# Side-chain changes in a minibinder against a Nocardia DUF1877 protein

A surface that mixes acidic side chains, aromatic rings and exposed backbone poses a chemical problem: a binder must cover the nonpolar groups while compensating polar groups for the water they lose. Here that surface belonged to a DUF1877 domain-containing protein from Nocardia, and its partner was a helical, 67-residue minibinder.

Target sequence: MGVIMSFTRVSAAELDRLTAATEWPDDFLDELAAPAGGPSGYLDKAWAGLDHLLAQAQIAVDLCETGRPLASENYFAWSPDDVSATAKTLSRYPFDELALFFDPAAMDEAGVYPNIWVRDGDVGLHYLRHHYDGLTLVFRYAAERNSGFLQHFG

Starting binder sequence: MSFLETIAKNYERWLKPLRVLRIILKEEFRDRGGEEFLEKFFERIENGDEEEKKEAFRELEEYAEEH

The predicted pose of the binder on its target:
């Protein structure tokens, strides 16, 4: 159990429809065309750890505040411009630069969700690396296609 | 120290992304009740001054210790 972050690539037209929608039936999301093929946007529970490391490294990417709220509480819209800017920034900073700030005791003390960092130690670091590499890839893929993202927490 | 107590101790970190905090706390309370407490907590965070926000987080910590 836990709060999982994921990114689903959407066209600009799909994003306009999602932004204009006031009611979201579940099957509306099944009609999105953009997810076919391409890298996964699934971050699992890694989002807080990555957000923490990015902030500690003073890298201007904020996974939790960039997306704009949509009619559904757990969904957020990332415009193609947001995606492009984020992709550019992520491509400049390999995970090794973020890894310098990995401090499990400090992260648990600071309340970095899901508060497992001392327990997991180096396994937690490898987990963050795996998802950061995936995040960089999916953002670059989407930026190259002038796409936005539908971001989900859940 | 529980995750809820850790959140309360670090309240300034959590004032920035309230929408994410809401999602996290709803998940934490899913199996323990306290939905009414949480609704009032967010009313205080969204509408209160700095002192009321501090008090709300203090009460969250107390709630976590009791439940």
């Amino acid at each position: 159990m836990g709060v999982i972050m994921s990114f689903t690539r959407v066209s600009a037209a799909e994003l306009d429809r999602l932004t204009a929608a006031t009611e979201w039936p579940d099957d509306f999301l099944d009609e999105l065309a953009a997810p076919a093929g391409g890298p996964s946007g699934y971050l699992d529970k890694a989002w807080a750890g990555l957000d923490h490391l990015l902030a500690q490294a003073q890298i201007a990417v904020d996974l939790c505040e960039t997306g704009r709220p949509l009619a559904s509480e757990n969904y957020f819209a990332w415009s193609p411009d947001d995606v492009s800017a984020t992709a550019k920034t992520l491509s400049r900073y390999p995970f090794d630069e973020l890894a310098l700030f990995f401090d499990p005791a400090a992260m648990d003390e600071a309340g970095v969700y899901p508060n497992i960092w001392v327990r997991d130690g180096d396994v937690g670091l490898h987990y963050l690396r795996h998802h950061y590499d995936g995040l960089t890839l999916v953002f670059r893929y989407a930026a190259e296609r002038n796409s936005g993202f539908l971001q989900h927490f859940g | 120290m529980s995750f809820l107590e850790t959140i309360a101790k670090n309240y300034e970190r959590w004032l920035k992304p309230l929408r994410v905090l809401r999602i996290i706390l709803k998940e934490e309370f899913r199996d323990r009740g306290g939905e009414e407490f949480l609704e009032k907590f967010f009313e205080r965070i969204e509408n209160g001054d700095e002192e009321e926000k501090k008090e709300a987080f203090r009460e969250l910590e107390e709630y976590a210790e009791e439940h």

All structures and outcomes were computed, and none was measured. Each candidate was made by mutating the baseline, the best binder up to that point. Residues belong to the binder unless identified as the target's.

## 1. Arg19Asn + Arg22Ala + Lys26Arg + Arg30Gln

In helix 3, Arg19 hydrogen-bonded to the backbone of target Cys64, Glu65 and Gly67. Lys26 formed a salt bridge with target Glu73, which Arg22 grazed, and Arg30 brushed target Met1. Together, the mutations seemed unfavorable to predicted binding. No reliable complex emerged. Asparagine was probably too short to replace Arg19's bonds, although no mutation was isolated.

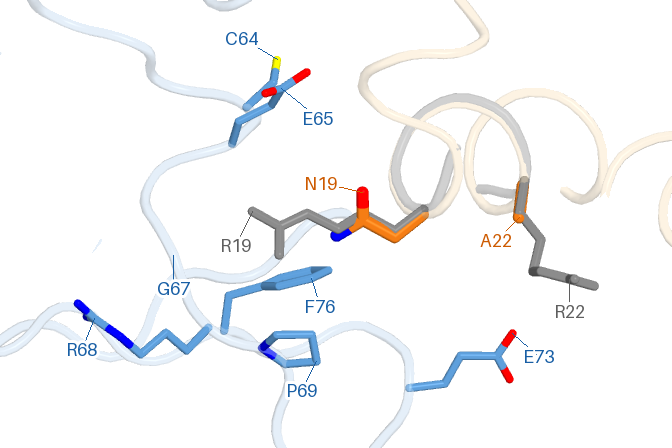
Arg19Asn and Arg22Ala near target Cys64, Glu65, Gly67 and Glu73, with old side chains gray, new ones orange and target residues blue. Throughout, dashed lines are the polar contacts of just the one model drawn; the text counts only contacts that most of the models share.

## 2. Asn10Phe + Arg19Ser

Loop residue Asn10 hydrogen-bonded to the backbone of target Glu109, while Arg19, besides its bonds, lay against target Glu65 and Phe76. Under this variant, interaction was predicted to be disfavored. The binder again could not be placed with confidence. Both candidates had removed Arg19, suggesting, without proving, that its hydrogen-bond donors mattered.

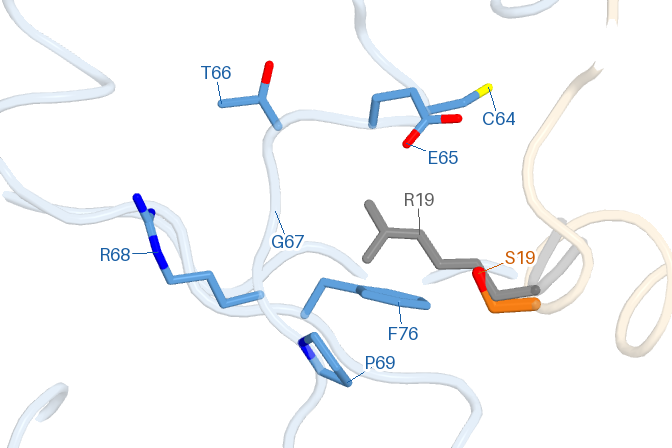
Arg19Ser near target Cys64, Glu65, Gly67 and Phe76.

## 3. Ile23Met

Ile23, in helix 3, rested against target Val3, Asn74, Phe76 and Phe153. Once methionine was in the sequence, predicted affinity was higher, and the mutation was carried forward. Met23 contacted both phenylalanines, while Arg19 gained contact with target Phe153 and a salt bridge to target Glu65. A flexible, unbranched chain may have fitted the aromatic patch better.

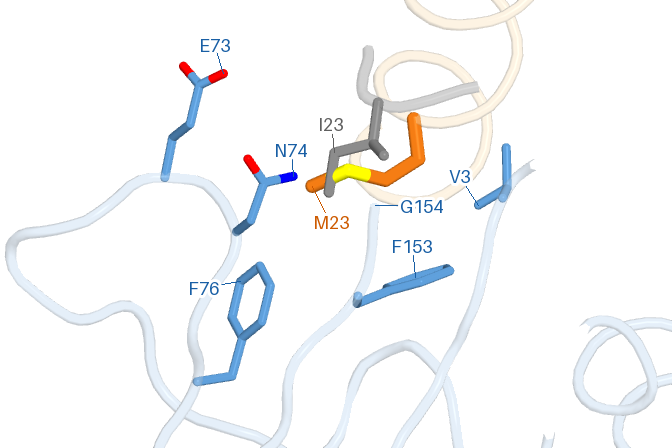
Ile23Met near target Val3, Asn74, Phe76 and Phe153.

## 4. Thr6Lys

Thr6, in helix 1, skimmed the target from Asp108 to Gly111. Relative to the baseline, lysine seemed to leave modelled complex formation unaffected and was not kept. It only grazed target Asp108 and Asn115, forming no salt bridge despite the nearby acids.

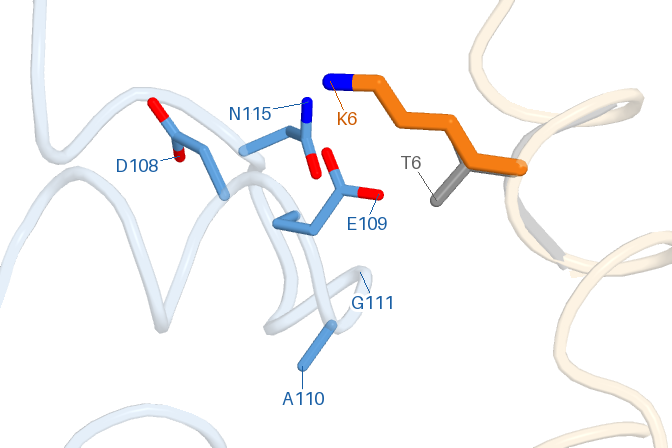
Thr6Lys near target Asp108, Glu109 and Asn115.

## 5. Thr6Lys + Arg58Glu

The lightly engaged Thr6 was replaced together with Arg58, a helix 5 residue without lasting target contact. The resulting binder was predicted to be on par with the baseline, which stood. Lys6 now hydrogen-bonded to the backbone of target Asp108, perhaps gaining little over bonding to water.

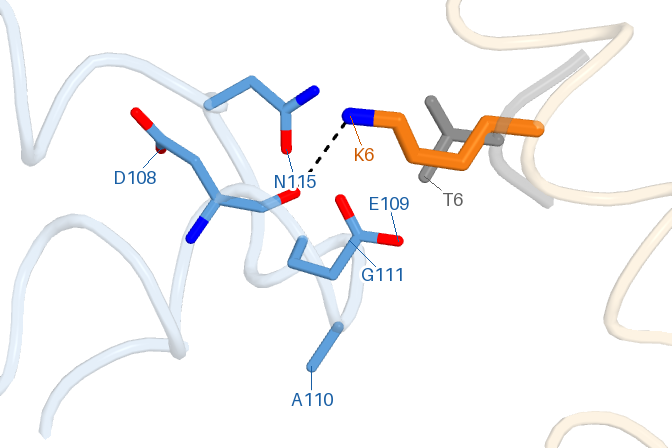
Thr6Lys beside target Asp108 through Gly111.

## 6. Val20Lys

Val20, in helix 3, sat against target Trp47, Cys64 and Phe153. Placed in the baseline, lysine seemed unfavorable to predicted binding. It formed a salt bridge with target Asp51 but lost contact with target Phe153, and Arg19 lost its bridge to target Glu65. The new ion pair probably did not repay the cost of bringing charge into nonpolar surroundings.

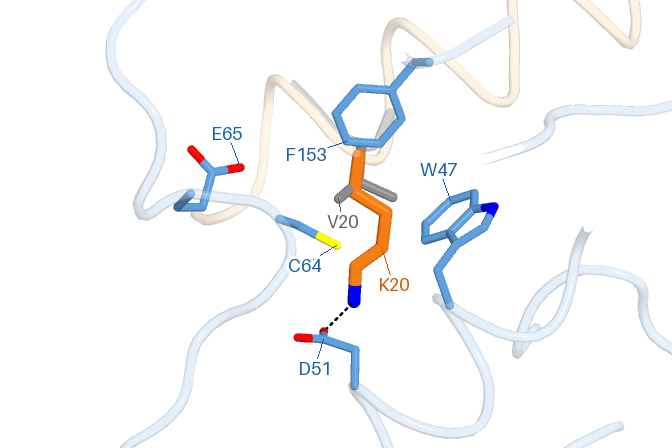
Val20Lys near target Trp47, Asp51, Cys64 and Phe153.

## 7. Glu27Thr

Glu27, in helix 3, touched target Gly2 and Val3 and hydrogen-bonded to the former's backbone. With threonine, interaction was expected to be disfavored. Both contacts survived but the hydrogen bond did not, suggesting that glutamate's reach and accepting carboxylate were useful.

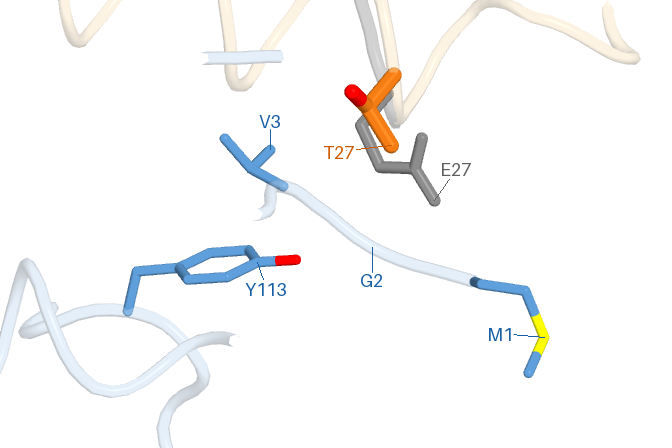
Glu27Thr near target Gly2 and Val3.

## 8. Leu18Arg

Leu18, in helix 3, made only glancing contact with target Glu65. Once arginine was in place, computed affinity was essentially unchanged, and leucine stayed. Arg18 engaged that glutamate no more closely, so merely placing an opposite charge nearby appeared insufficient.

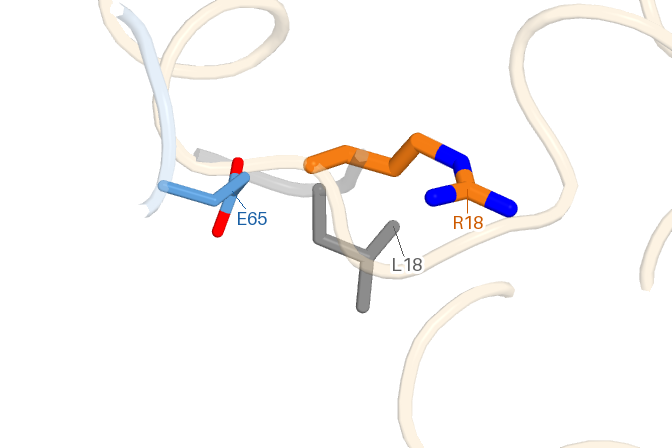
Leu18Arg beside target Glu65.

## 9. Ala56Leu

Ala56, in helix 5, had no persistent target contact. Compared with the baseline, leucine seemed to leave predicted complex formation unaffected and was not adopted. The larger side chain also lay away from the target, which probably explained the result.

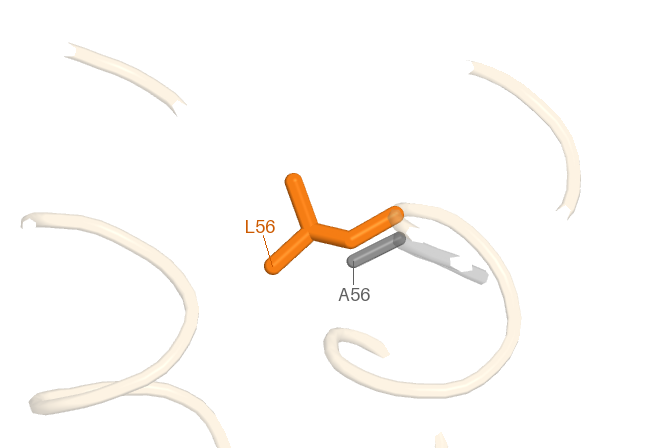
Ala56Leu, with no target residue close enough to be drawn.

## 10. Asn10Tyr

In the current baseline, Asn10 only brushed target Glu109 and Ala110. The tyrosine candidate was predicted to bind about as well and was set aside. Tyr10 grazed target Gly111. Elsewhere, Pro17 gained contact with target Glu65, while Arg13 and Arg19 each lost a polar interaction. These shifts did not readily explain the tie.

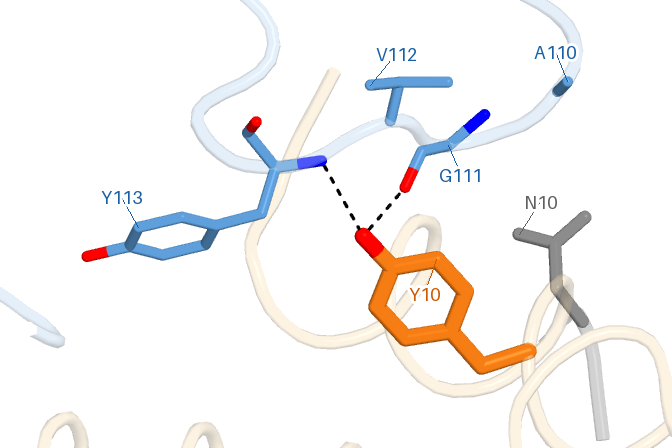
Asn10Tyr near target Ala110 and Gly111, with the old binder laid onto the new pose.

## 11. Arg30Lys

Arg30, in helix 3, lightly touched target Met1. Lysine seemed inconsequential for predicted binding, and arginine remained. The same faint contact persisted, as might be expected when one long, positive side chain replaces another.

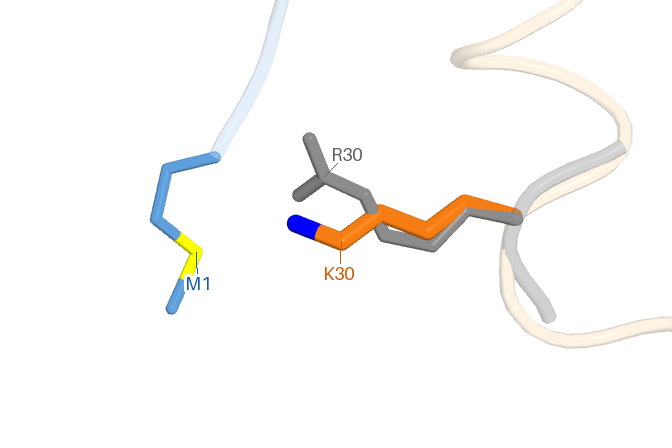
Arg30Lys beside target Met1.

## 12. Arg30Val

Arg30, still grazing target Met1, was next changed to valine. Under this variant, modelled interaction was disfavored. Val30 made no lasting target contact, though so faint a loss hardly explained the outcome. Since lysine was tolerated, length, positive charge or valine's weaker preference for helices may have mattered.

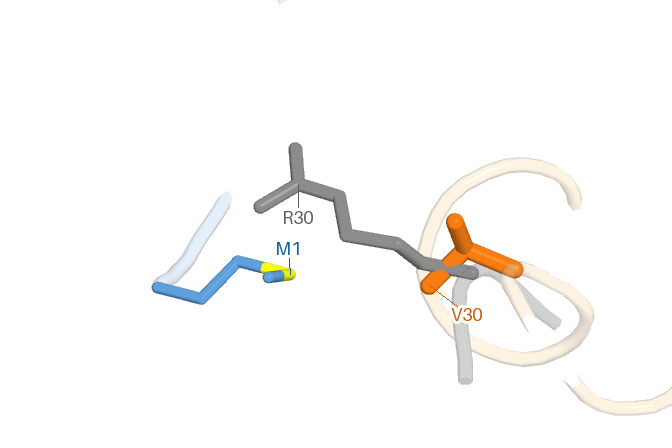
Arg30Val beside target Met1.

## 13. Phe3Leu + Lys16Pro

Phe3, in helix 1, lay against target Gly111, Tyr113 and Asn115, whereas Lys16, in helix 2, had no stable target contact in this baseline. With both mutations present, predicted affinity was lower. No dependable binding arrangement was found. Proline, lacking a backbone amide hydrogen, could have disrupted helix 2, but its effect could not be separated from loss of the ring.

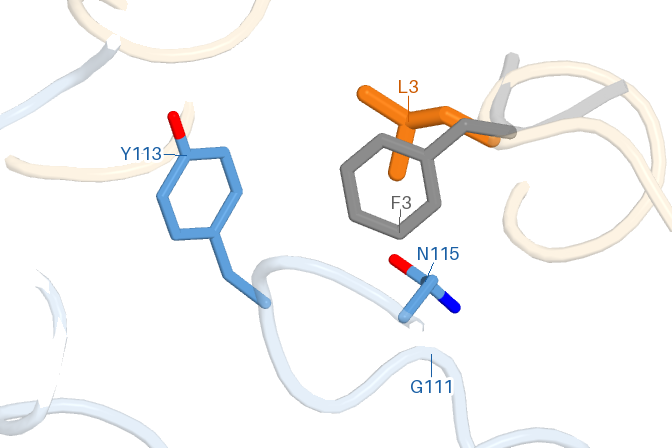
Phe3Leu near target Gly111, Tyr113 and Asn115.

## 14. Trp14Tyr

Trp14, in helix 2, skimmed target Gly111. Relative to the baseline, tyrosine seemed to leave computed complex formation unaffected and was not retained. Tyr14 hydrogen-bonded to that glycine's backbone, while Arg19 lost its salt bridge with target Glu65, possibly offsetting the gain.

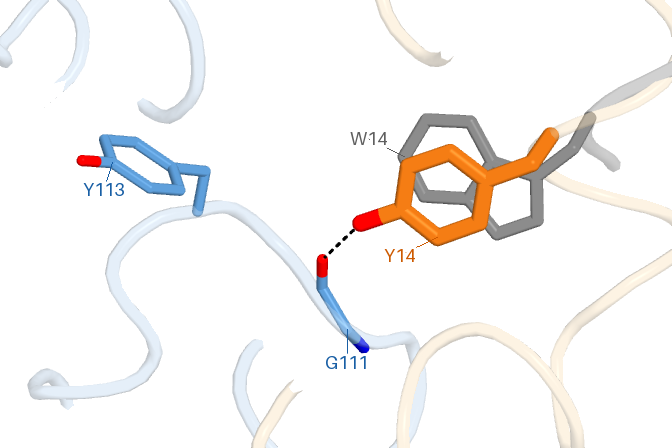
Trp14Tyr near target Gly111 and Tyr113.

## 15. Thr6Lys + Pro17Arg

Thr6 lay loosely along target Asp108 to Gly111, and Pro17, in the loop before helix 3, grazed target Glu65. This candidate was predicted to be a better binder and became the baseline. Lys6 hydrogen-bonded to the backbone of target Asp108. Arg17 formed salt bridges with target Asp51 and Asp62 and touched target Cys64. Because Thr6Lys alone had been neutral, the gain probably depended on Arg17 reaching these acids, with or without help from Lys6.

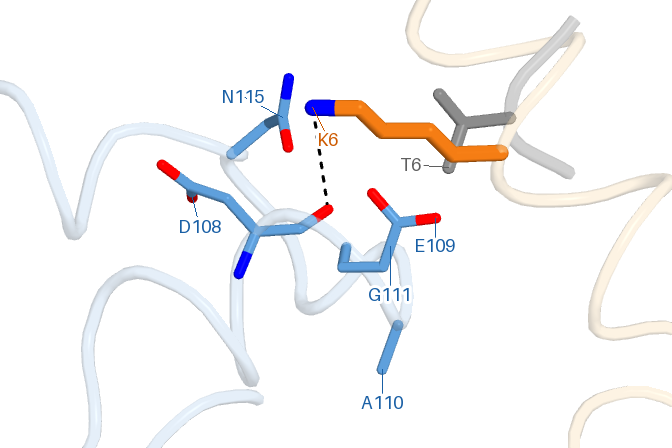
Thr6Lys near target Asp108, Glu109 and Gly111.

## 16. Phe3Leu + Val20Gly + Ile24Val + Gly48Ala

Phe3 contacted target Gly111, Tyr113 and Asn115. In helix 3, Val20 met target Trp47, Cys64 and Phe153, and Ile24 met target Trp47 and Tyr113. Loop residue Gly48 had no regular target partner. Together, the mutations seemed favorable to predicted binding, and all were carried forward.

Leu3 kept only target Gly111, Gly20 made marginal contact, Val24 retained both aromatic partners, and Ala48 remained unengaged. Trp14 gained a hydrogen bond to the backbone of target Ala110, while Arg17 lost its bridge to target Asp62. Smaller side chains may have let the binder settle differently, but the contacts offered no clear explanation, and no single mutation could be credited. Leu3's presence here made Lys16Pro the likelier liability in candidate 13.

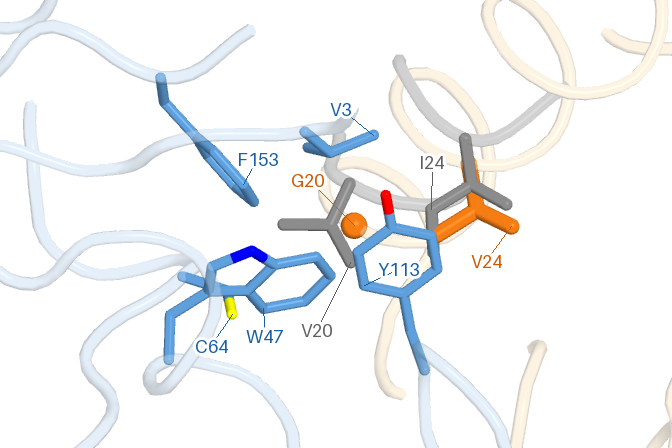
Val20Gly and Ile24Val near target Trp47, Tyr113 and Phe153.

## 17. Arg13Tyr

Arg13, in helix 2, loosely bordered target Asp51, His52, Ala110 and Val112. With tyrosine, interaction was predicted to be favored, and the mutation entered the baseline. Tyr13 hydrogen-bonded to target His52, although Glu27 lost its bond to target Gly2. The rigid ring may have positioned a polar group more effectively than flexible arginine had.

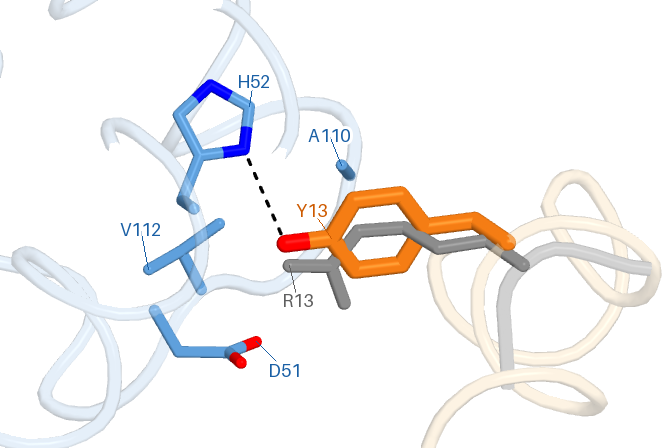
Arg13Tyr near target Asp51, His52, Ala110 and Val112.

## 18. Arg58Glu

Arg58, in helix 5, made no sustained target contact. Once glutamate was in the sequence, predicted affinity was about the same, and the baseline stood. Glu58 was equally unengaged, so this charge appeared unimportant, consistent with candidate 5.

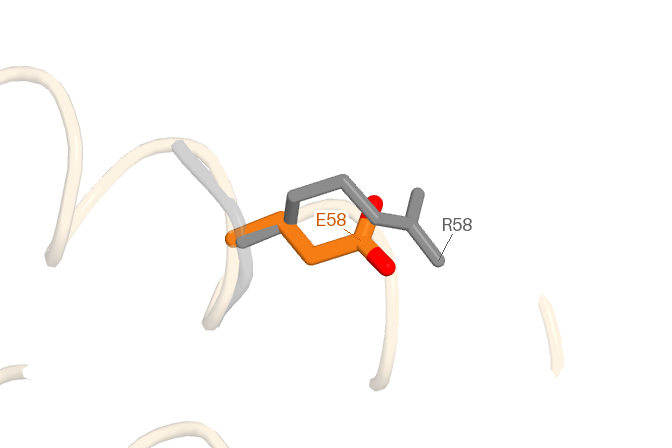
Arg58Glu, with no target residue near enough to be shown.

## The final design and what the target favored

Candidate 17 was the best overall and was predicted to bind far better than the starting design. It carried Phe3Leu + Thr6Lys + Arg13Tyr + Pro17Arg + Val20Gly + Ile23Met + Ile24Val + Gly48Ala, and its interface was modelled with confidence.

Final binder sequence: MSLLEKIAKNYEYWLKRLRGLRMVLKEEFRDRGGEEFLEKFFERIENADEEEKKEAFRELEEYAEEH

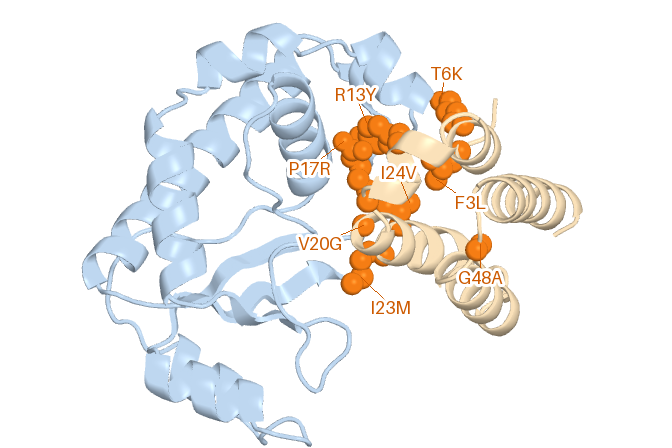
The whole final complex, with the target pale blue, the binder pale orange and side chains that differ from the start as orange spheres.

The predictions favored an interface centered on helix 3. There, Arg19 bonded to the backbone of target Cys64 and Gly67, flexible Met23 covered target Phe76 and Phe153, and compact Val24 met target Trp47 and Tyr113, with a small, uncharged residue at position 20. Further along, Lys26 paired with target Glu73 and Glu27 lay against target Gly2 and Val3. Outside that helix, the predictions favored a long cation at position 17 for target Asp51 and tyrosine at position 13 for target His52, while Lys6, Asn10 and Trp14 bonded to the backbone of target Asp108 to Ala110.

The predictions argued against lysine at position 20, short branched residues at 27 and 30 and, less certainly, shortening Arg19 or placing proline in helix 2. Mutations in helix 5, away from the target, offered no predicted benefit.